The target is a methyltransferase type 11 domain-containing protein from Bradyrhizobium.

Target sequence: MDADTVHTEALAPTFSSAIADAHNYMDWIVGTFRSYLGRNVLEVGIGHGSYYEYLSKRGGYRGVDIDPANVEGSRARYPGGDFELADICSEEFRSRFGPGKVDTVVCCNVIEHIEDDNRAVANLANALVSGGHLLILVPALQQLYGELDRLAGHYRRYDKEMMLKACNGAPIEILELRYFNSIGGLAWWVNRFARHQSLDAAAVNAQIRIFDKYILPISRLVDPVTRGFFGQSLICVATRK

Starting minibinder sequence: SEDEELFEEFLTLALNAAIISYAINNGISKADLAKMLNAASSPSEEELEIARRLLRPLFPVYKELKEAD

Co-folded model of the target and the binder:
Amino acid sequence: MDADTVHTEALAPTFSSAIADAHNYMDWIVGTFRSYLGRNVLEVGIGHGSYYEYLSKRGGYRGVDIDPANVEGSRARYPGGDFELADICSEEFRSRFGPGKVDTVVCCNVIEHIEDDNRAVANLANALVSGGHLLILVPALQQLYGELDRLAGHYRRYDKEMMLKACNGAPIEILELRYFNSIGGLAWWVNRFARHQSLDAAAVNAQIRIFDKYILPISRLVDPVTRGFFGQSLICVATRK
Amino acid sequence: SEDEELFEEFLTLALNAAIISYAINNGISKADLAKMLNAASSPSEEELEIARRLLRPLFPVYKELKEAD
Repeated sequence: MDADTVHTEALAPTFSSAIADAHNYMDWIVGTFRSYLGRNVLEVGIGHGSYYEYLSKRGGYRGVDIDPANVEGSRARYPGGDFELADICSEEFRSRFGPGKVDTVVCCNVIEHIEDDNRAVANLANALVSGGHLLILVPALQQLYGELDRLAGHYRRYDKEMMLKACNGAPIEILELRYFNSIGGLAWWVNRFARHQSLDAAAVNAQIRIFDKYILPISRLVDPVTRGFFGQSLICVATRK
Repeated sequence: SEDEELFEEFLTLALNAAIISYAINNGISKADLAKMLNAASSPSEEELEIARRLLRPLFPVYKELKEAD
């Protein structure tokens, strides 16, 4: 192991290295998509690059984000990766990333931020080869919409009907539509804000690791019972016609 | 009792799960997550009782995970 790599991560980032250390949660999400991942993956909404190591080992990877800071940060963190600035609703995105450029599109926590989510889905579908897969994860259940969603800039949370409407008119067929993370959903339903006391940055790191170690495995255990009707997130798997 | 204290710990951590998983999903900074957790209002007593009832059957799994440490 290269000591320089460890030194850089331990000292440099003021941002969320502990959030990146939620490996069990990331493994669970990727696990739901794994059988649909092809060799040429476009990731939309790269954020801090948390999915890069999971998605890039399959052949080809391209990541896009509308926020230049996310693109620059991901390039710095993963210099070998292809990270590009793009607005998925733009004609530039549609022409540059389509038609039929990739066999997989991964779109986690993006379209809830887009007012015209139908246009976004159509452009993502256009990027796919015939038989390729569109993999979407979004916040679930409009009944749970609240202050945290407003602060995040979410136009909506999705139920199955809303996802069907978002996909309407695009050349795709939905293969799976299911809820995800039942304890997260329960917690959101009970209280959109936690009962926790004052926390500093170090305590936040501990909370993330405790969540990933102790709560997530329990949520994952319950998920097969609840995934038909309830969860914090909705997963949609679609195939390009 | 020790079990009731441990269950209340489990309840608190489970209720934090919504904000933490939201922060992970949306790339929220540690500083912003701290603000959200610090600004959170308490749930109603009715919401707490519902949460306790739904989480009680899962407590043995939490207990086993803690003891495996």

All structures here are models, and every effect on binding was predicted from them rather than measured.

## Variant 1: S41L

S41L left computed binding essentially unchanged, and the starting design remained the baseline. The binder's Ser41, in a loop, had only grazed the target's Asn191 and Phe193. Leucine settled against Asn191, but its neighbor in the binder, Ala40, lost touch with Phe193, so the extra bulk may simply have traded one contact for another.

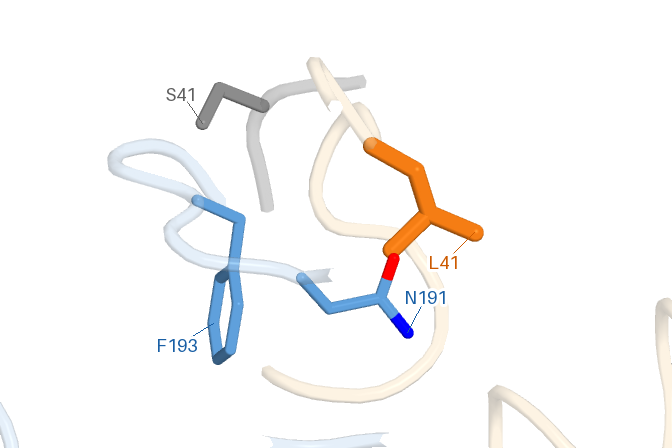
S41L beside the target's Asn191 and Phe193, with the old binder overlaid on the new pose; in close-ups, old side chains are gray, new ones orange and target residues blue. Only one of the repeated predictions is pictured each time, with dashes for its possible hydrogen bonds; the text follows the consensus of the predictions, so the two can differ.

## Variant 2: A17L

A17L scored below the baseline and was dropped. Ala17, in the binder's first helix, had rested against the target's Phe211. The leucine variant could not be placed reliably on the target, so its contacts are unknown. A site that fits a methyl group may lack room for a larger, branched side chain.

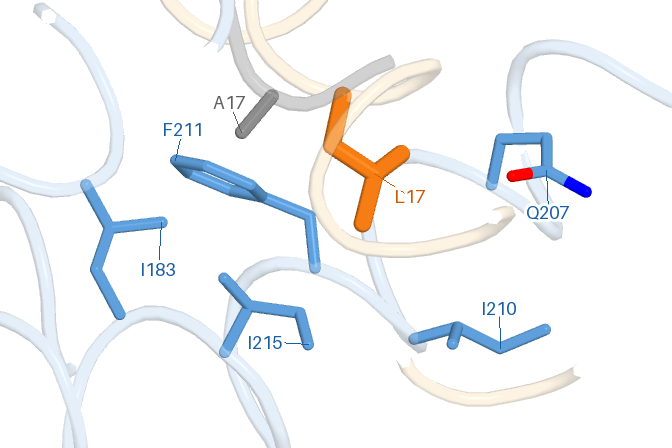
A17L with the target's Ile183, Phe211 and Ile215.

## Variant 3: L11F/L15E/I20M

L11F/L15E/I20M scored about level with the baseline and was not kept. All three edits lay in the first helix, where position 11 made no lasting target contact before or after. Glu15 stayed against the target's Val190, as leucine had, and added a backbone hydrogen bond to Asn191. Met20 took over isoleucine's contacts with the target's Gln207, Ile208 and Phe211, as might be expected of a flexible hydrophobic replacement. Elsewhere, new nonpolar contacts may have offset hydrogen bonds lost by the binder's Tyr22, Asn25 and Asn26.

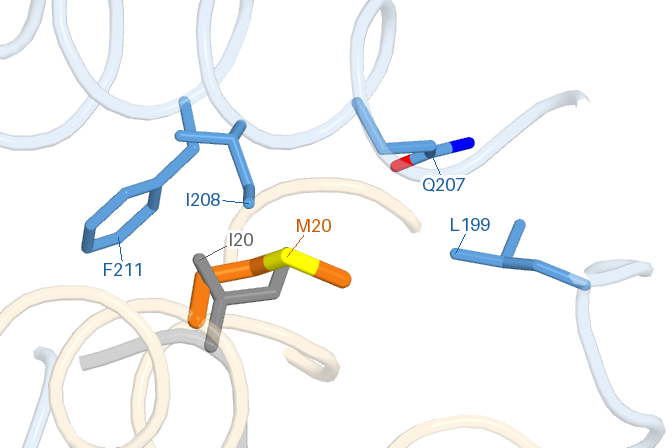
I20M with the target's Gln207, Ile208 and Phe211.

## Variant 4: A18F/I19K/A51L

A18F/I19K/A51L was a poorer predicted binder and was discarded. In the first helix, Ala18 had nestled against the target's Ala187 and Trp188, and Ile19 against Leu148, Arg192 and Phe193. Ala51, in the third helix, had only brushed the target's Val190. No dependable binding mode emerged for the variant. Crowding by phenylalanine or a charge in a largely nonpolar patch could explain this, but the edits were not tested separately.

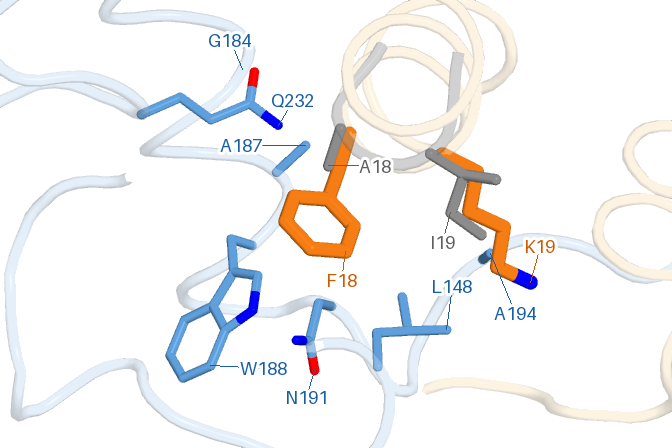
A18F/I19K with the target's Leu148, Ala187 and Trp188.

## Variant 5: F10R/I20L/D69N

F10R/I20L/D69N brought a large predicted loss, and the baseline stood. The binder's Phe10 had lain on the target's Ile215 and Ile218, and Ile20 on Gln207, Ile208 and Phe211. The binder's terminal Asp69 had formed a salt bridge with the target's Lys213 and a hydrogen bond with Tyr214. The variant's placement was too uncertain to read contacts from. Arginine suits a pair of isoleucines poorly, asparagine cannot form a salt bridge, and leucine branches differently from isoleucine; any of these could have contributed.

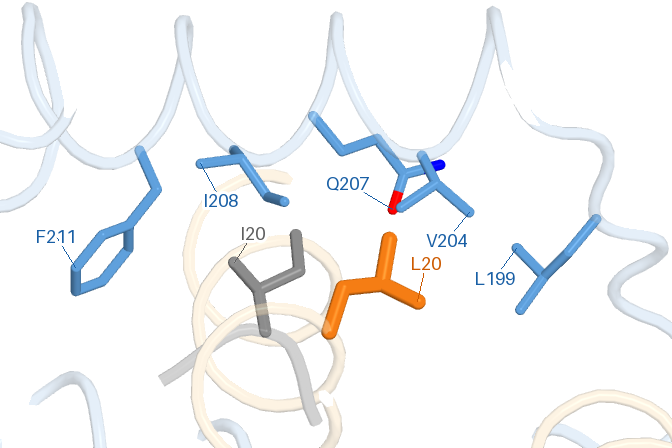
I20L with the target's Gln207, Ile208 and Phe211.

## Variant 6: T12S/L13H

With T12S/L13H, computed binding went up, and this variant became the baseline. Position 12, in the first helix, had no consistent target contact as either residue. His13 lay against the target's Ile210 and Ile215, just as leucine had, and the binder's Tyr62 newly reached Ile215. A histidine ring can cover nonpolar surface while offering polar atoms to water, but the contacts changed too little to explain the gain or assign it to either edit.

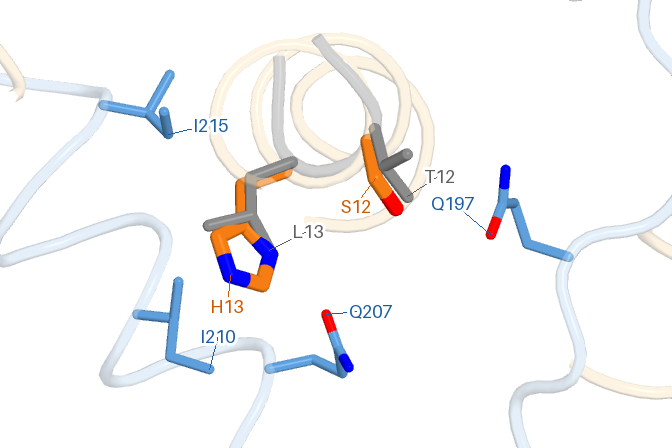
T12S/L13H with the target's Gln207, Ile210 and Ile215.

## Variant 7: I19M/A31E/L54I

I19M/A31E/L54I scored above the baseline and replaced it. The binder's Ile19 had touched the target's Leu148; methionine kept that contact and extended to Trp188, although the binder's Met36 lost Leu148. Position 31, in the second helix, stayed clear of the target, and Ile54 in the third met the target's Leu186 as leucine had. Methionine's longer reach toward an aromatic ring is a plausible source of the gain, though no variant isolated it.

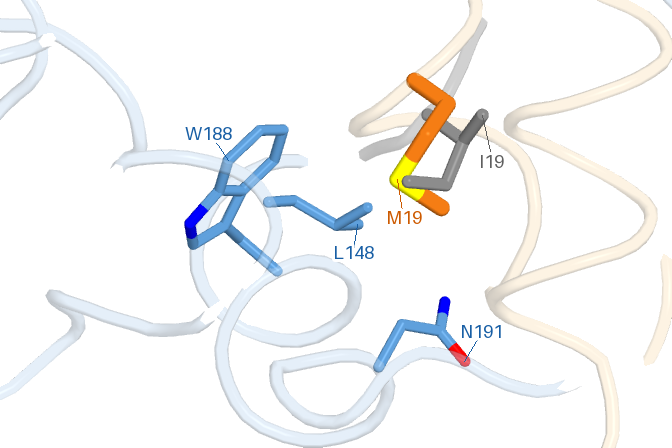
I19M with the target's Leu148, Trp188 and Asn191.

## Variant 8: I28Y/L65E

Computed binding fell sharply with I28Y/L65E, and neither edit was kept. The binder's Ile28, in a loop, had made only glancing contact with the target's His48, while Leu65 in the third helix had covered Tyr214 and Ile218. The variant found no well-defined position on the target. A carboxylate would be costly to bury against those hydrophobic side chains, but the bulky tyrosine may also have disturbed the loop.

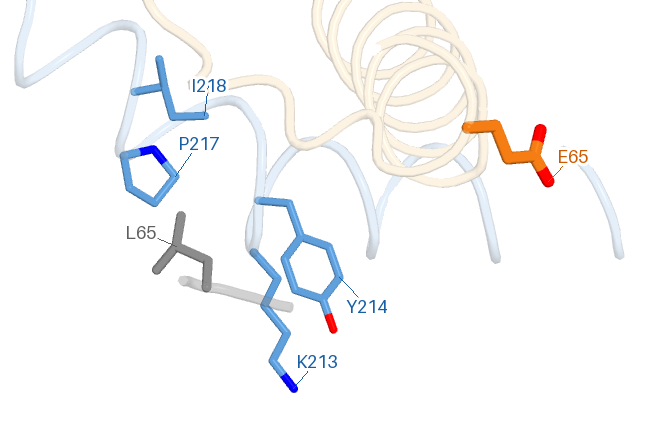
L65E with the target's Tyr214, Pro217 and Ile218, the variant overlaid on the earlier design's pose.

## Variant 9: A39G/L58Q

A39G/L58Q gave a predicted loss and was set aside. Ala39, in the binder's second helix, had shared a backbone hydrogen bond with the target's Arg195, which glycine did not maintain. In the third helix, Gln58 still met the target's Ile218 and Val222, but now set a polar amide where leucine had offered only hydrocarbon. Either the looser backbone or this mismatch could account for the result.

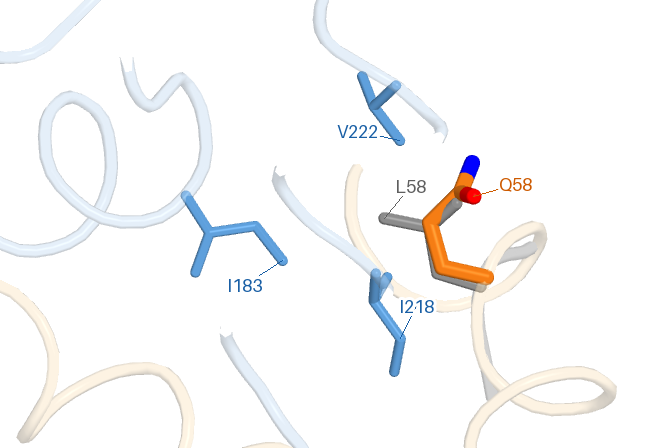
L58Q with the target's Ile183, Ile218 and Val222.

## Variant 10: K66A

On its own, K66A scored below the baseline, so lysine stayed. Lys66, near the end of the binder's third helix, had leaned on the target's Tyr214, which alanine scarcely reached. Lysine's long aliphatic stem can cover an aromatic ring while its charge stays in water, and losing that cover was the likely cost.

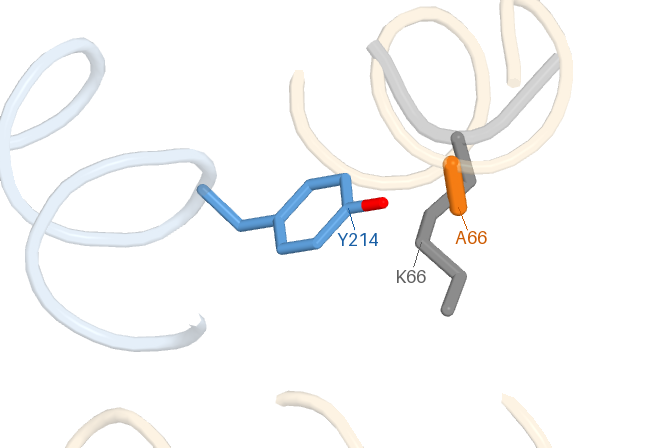
K66A with the target's Tyr214.

## Variant 11: E47K

E47K made a better predicted binder and was carried forward. Glu47, in the binder's third helix, had touched the target's Trp189 and formed a salt bridge with Arg192. Lysine gave up the bridge but lay along both Trp189 and Val190 and hydrogen-bonded to the Trp189 backbone. The binder's Met19 also picked up the target's Phe193. Wider nonpolar contact and an amine able to donate to a backbone carbonyl apparently outweighed the charge pair.

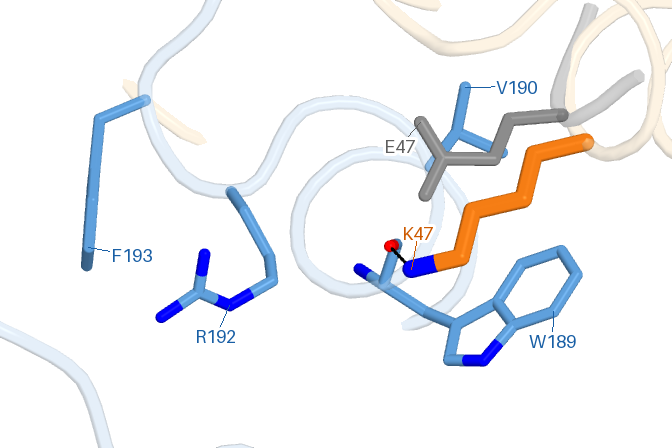
E47K with the target's Trp189, Val190 and Arg192.

## Variant 12: A14Q/L15V/L37R

A14Q/L15V/L37R scored far below the baseline and was discarded. In the first helix, Gln14 pressed on the target's Ile215, which alanine had only skimmed, and Val15 added Arg192 to the existing Val190 contact. In the second helix, Arg37 kept leucine's contact with the target's Leu199, reached Phe193 and Arg195, and hydrogen-bonded to the Gln197 backbone.

However, the binder shifted on the target. Its Asn16 and Ala18 lost their hydrogen bonds to the target's Gln207 and Gln232, respectively, and its Met19 left Leu148. The new contacts seem to have come at the expense of the first helix's fit, though which edit caused the shift is unclear.

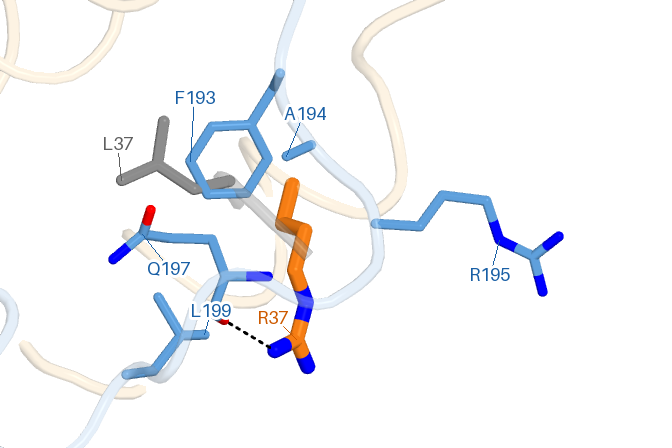
L37R with the target's Phe193, Arg195, Gln197 and Leu199, the old binder overlaid on the new pose.

## Variant 13: Y62E

The single edit Y62E caused a large predicted loss and was not kept. Tyr62, in the binder's third helix, had spanned the target's Tyr214, Ile215 and Ile218. Glutamate held on to none of them, and the adjacent binder residue Val61 lost the target's Leu221. A shorter, charged side chain presumably could not replace a broad ring on this hydrophobic surface.

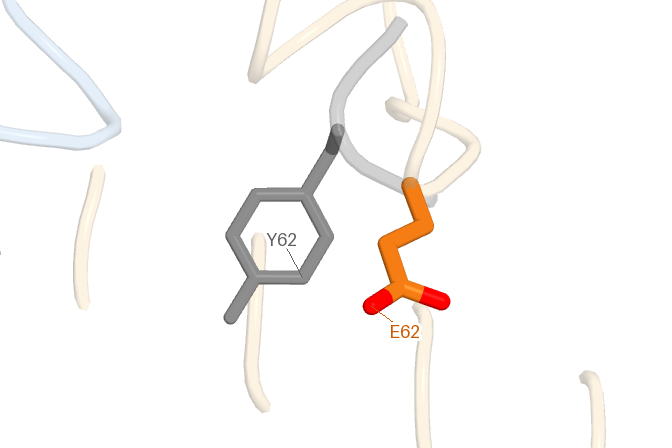
Y62E with the old binder overlaid on the new pose; no target residue is near enough to be drawn.

## Variant 14: Y22K/S41N

Computed binding went down with Y22K/S41N, leaving the baseline in place. The binder's Tyr22 had rested against the target's Ala152 and Trp188 and hydrogen-bonded to the Leu148 backbone. Lysine exchanged all of this for a hydrogen bond to the target's His154, while the binder's Asn41 stayed as peripheral as serine had been. Losing the tyrosine is the likelier cause, although the edits came together.

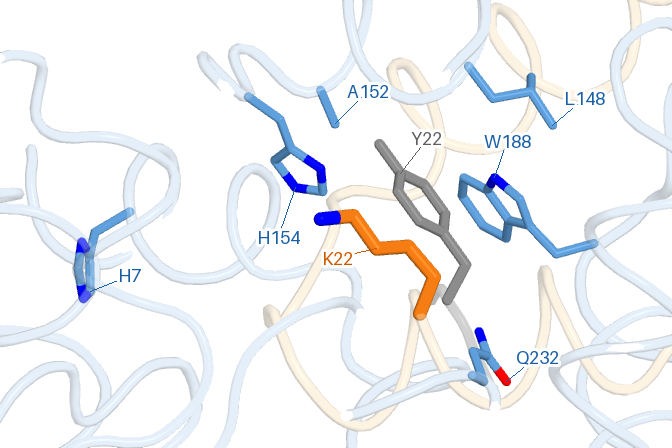
Y22K with the target's Leu148, Ala152, His154 and Trp188.

## Variant 15: F10L

F10L was a poorer predicted binder, and phenylalanine was retained. Leucine hardly reached the target's Ile215 and Ile218, where the ring had sat. The binder's Tyr62 and Leu65 also lost contact with Ile215 and Ile218, respectively. Hydrophobicity alone therefore seems insufficient here: the larger ring may both fill the site and support the third helix.

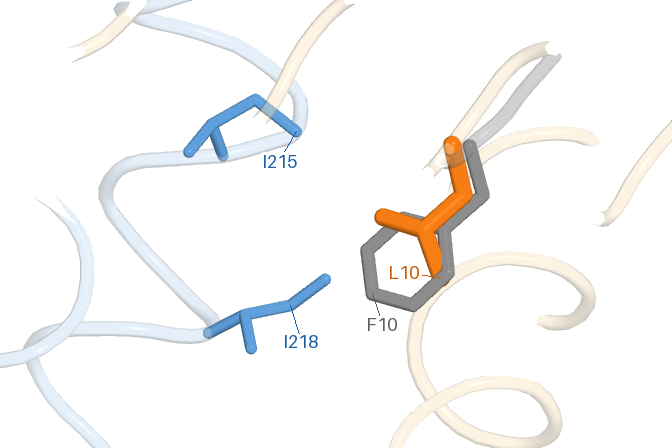
F10L with the target's Ile215 and Ile218.

## Variant 16: A17V

A17V produced a predicted loss and was dropped. The binder's Val17 kept alanine's contact with the target's Phe211 and added Ile183, Gly184 and Ile215. Since leucine had also scored lower here, these extra contacts probably reflected crowding. Valine's weaker preference for helices may have added to the cost.

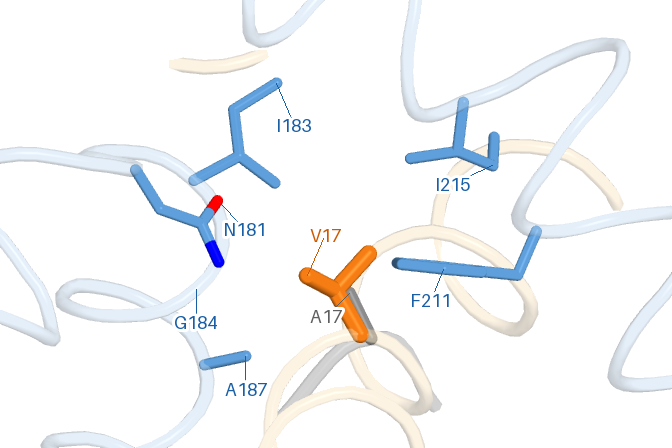
A17V with the target's Ile183, Gly184, Phe211 and Ile215.

## Variant 17: A18G/K30D/E31A

A18G/K30D/E31A made no clear difference to computed binding and was not adopted. The binder's Gly18 kept the backbone hydrogen bond to the target's Gln232 but lost Ala187 and Trp188. In the second helix, Lys30 had formed a salt bridge with the target's Asp21 and a hydrogen bond with Asn205. Aspartate made neither, lying instead against Ser16, Ala201 and Val204. The binder's position 31 remained away from the target. Contacts gained by the first helix may have compensated, but they do not fully explain the level result.

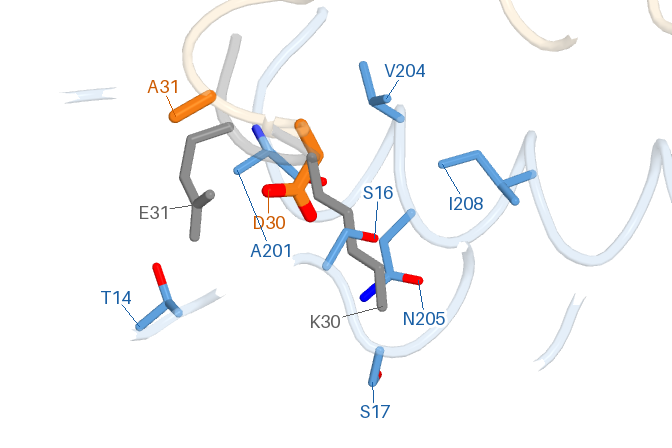
K30D/E31A with the target's Ser16, Ala201, Val204 and Asn205.

## What the predictions favor

The best design was variant 11, carrying T12S/L13H/I19M/A31E/E47K/L54I. It was a far better predicted binder than the start, and its interface was modelled with confidence.

Final sequence: SEDEELFEEFLSHALNAAMISYAINNGISKEDLAKMLNAASSPSEEKLEIARRILRPLFPVYKELKEAD

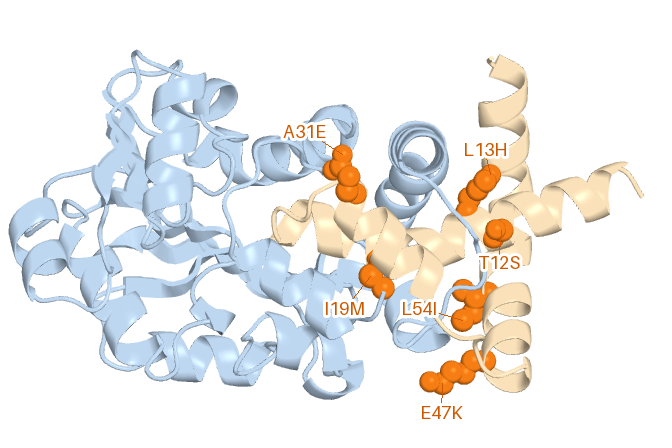
The whole final complex, with the target pale blue, the binder pale orange and side chains that differ from the start as orange spheres.

The predictions favor broad nonpolar coverage of the target's Tyr214, Ile215, Ile218 and Val222. On the binder, that means aromatic rings at positions 10 and 62 and a long side chain such as lysine at 66. Leucines at 58 and 65 also look worth keeping, though they were changed only alongside other edits.

In the binder's first helix, the models prefer a small alanine at 17, facing the target's Phe211. Combined edits suggest a hydrophobic residue at 20, methionine at 19 near the target's Leu148, and tyrosine at 22 for both its ring and its hydrogen bond. At binder position 47, lysine against the target's Trp189 and Val190 is favored over a salt-bridging glutamate.

The changes to avoid are extra bulk at binder position 17, smaller side chains at 10 or 66, polar or charged groups in place of the hydrophobic anchors, and new contacts that come with a shift of the first helix.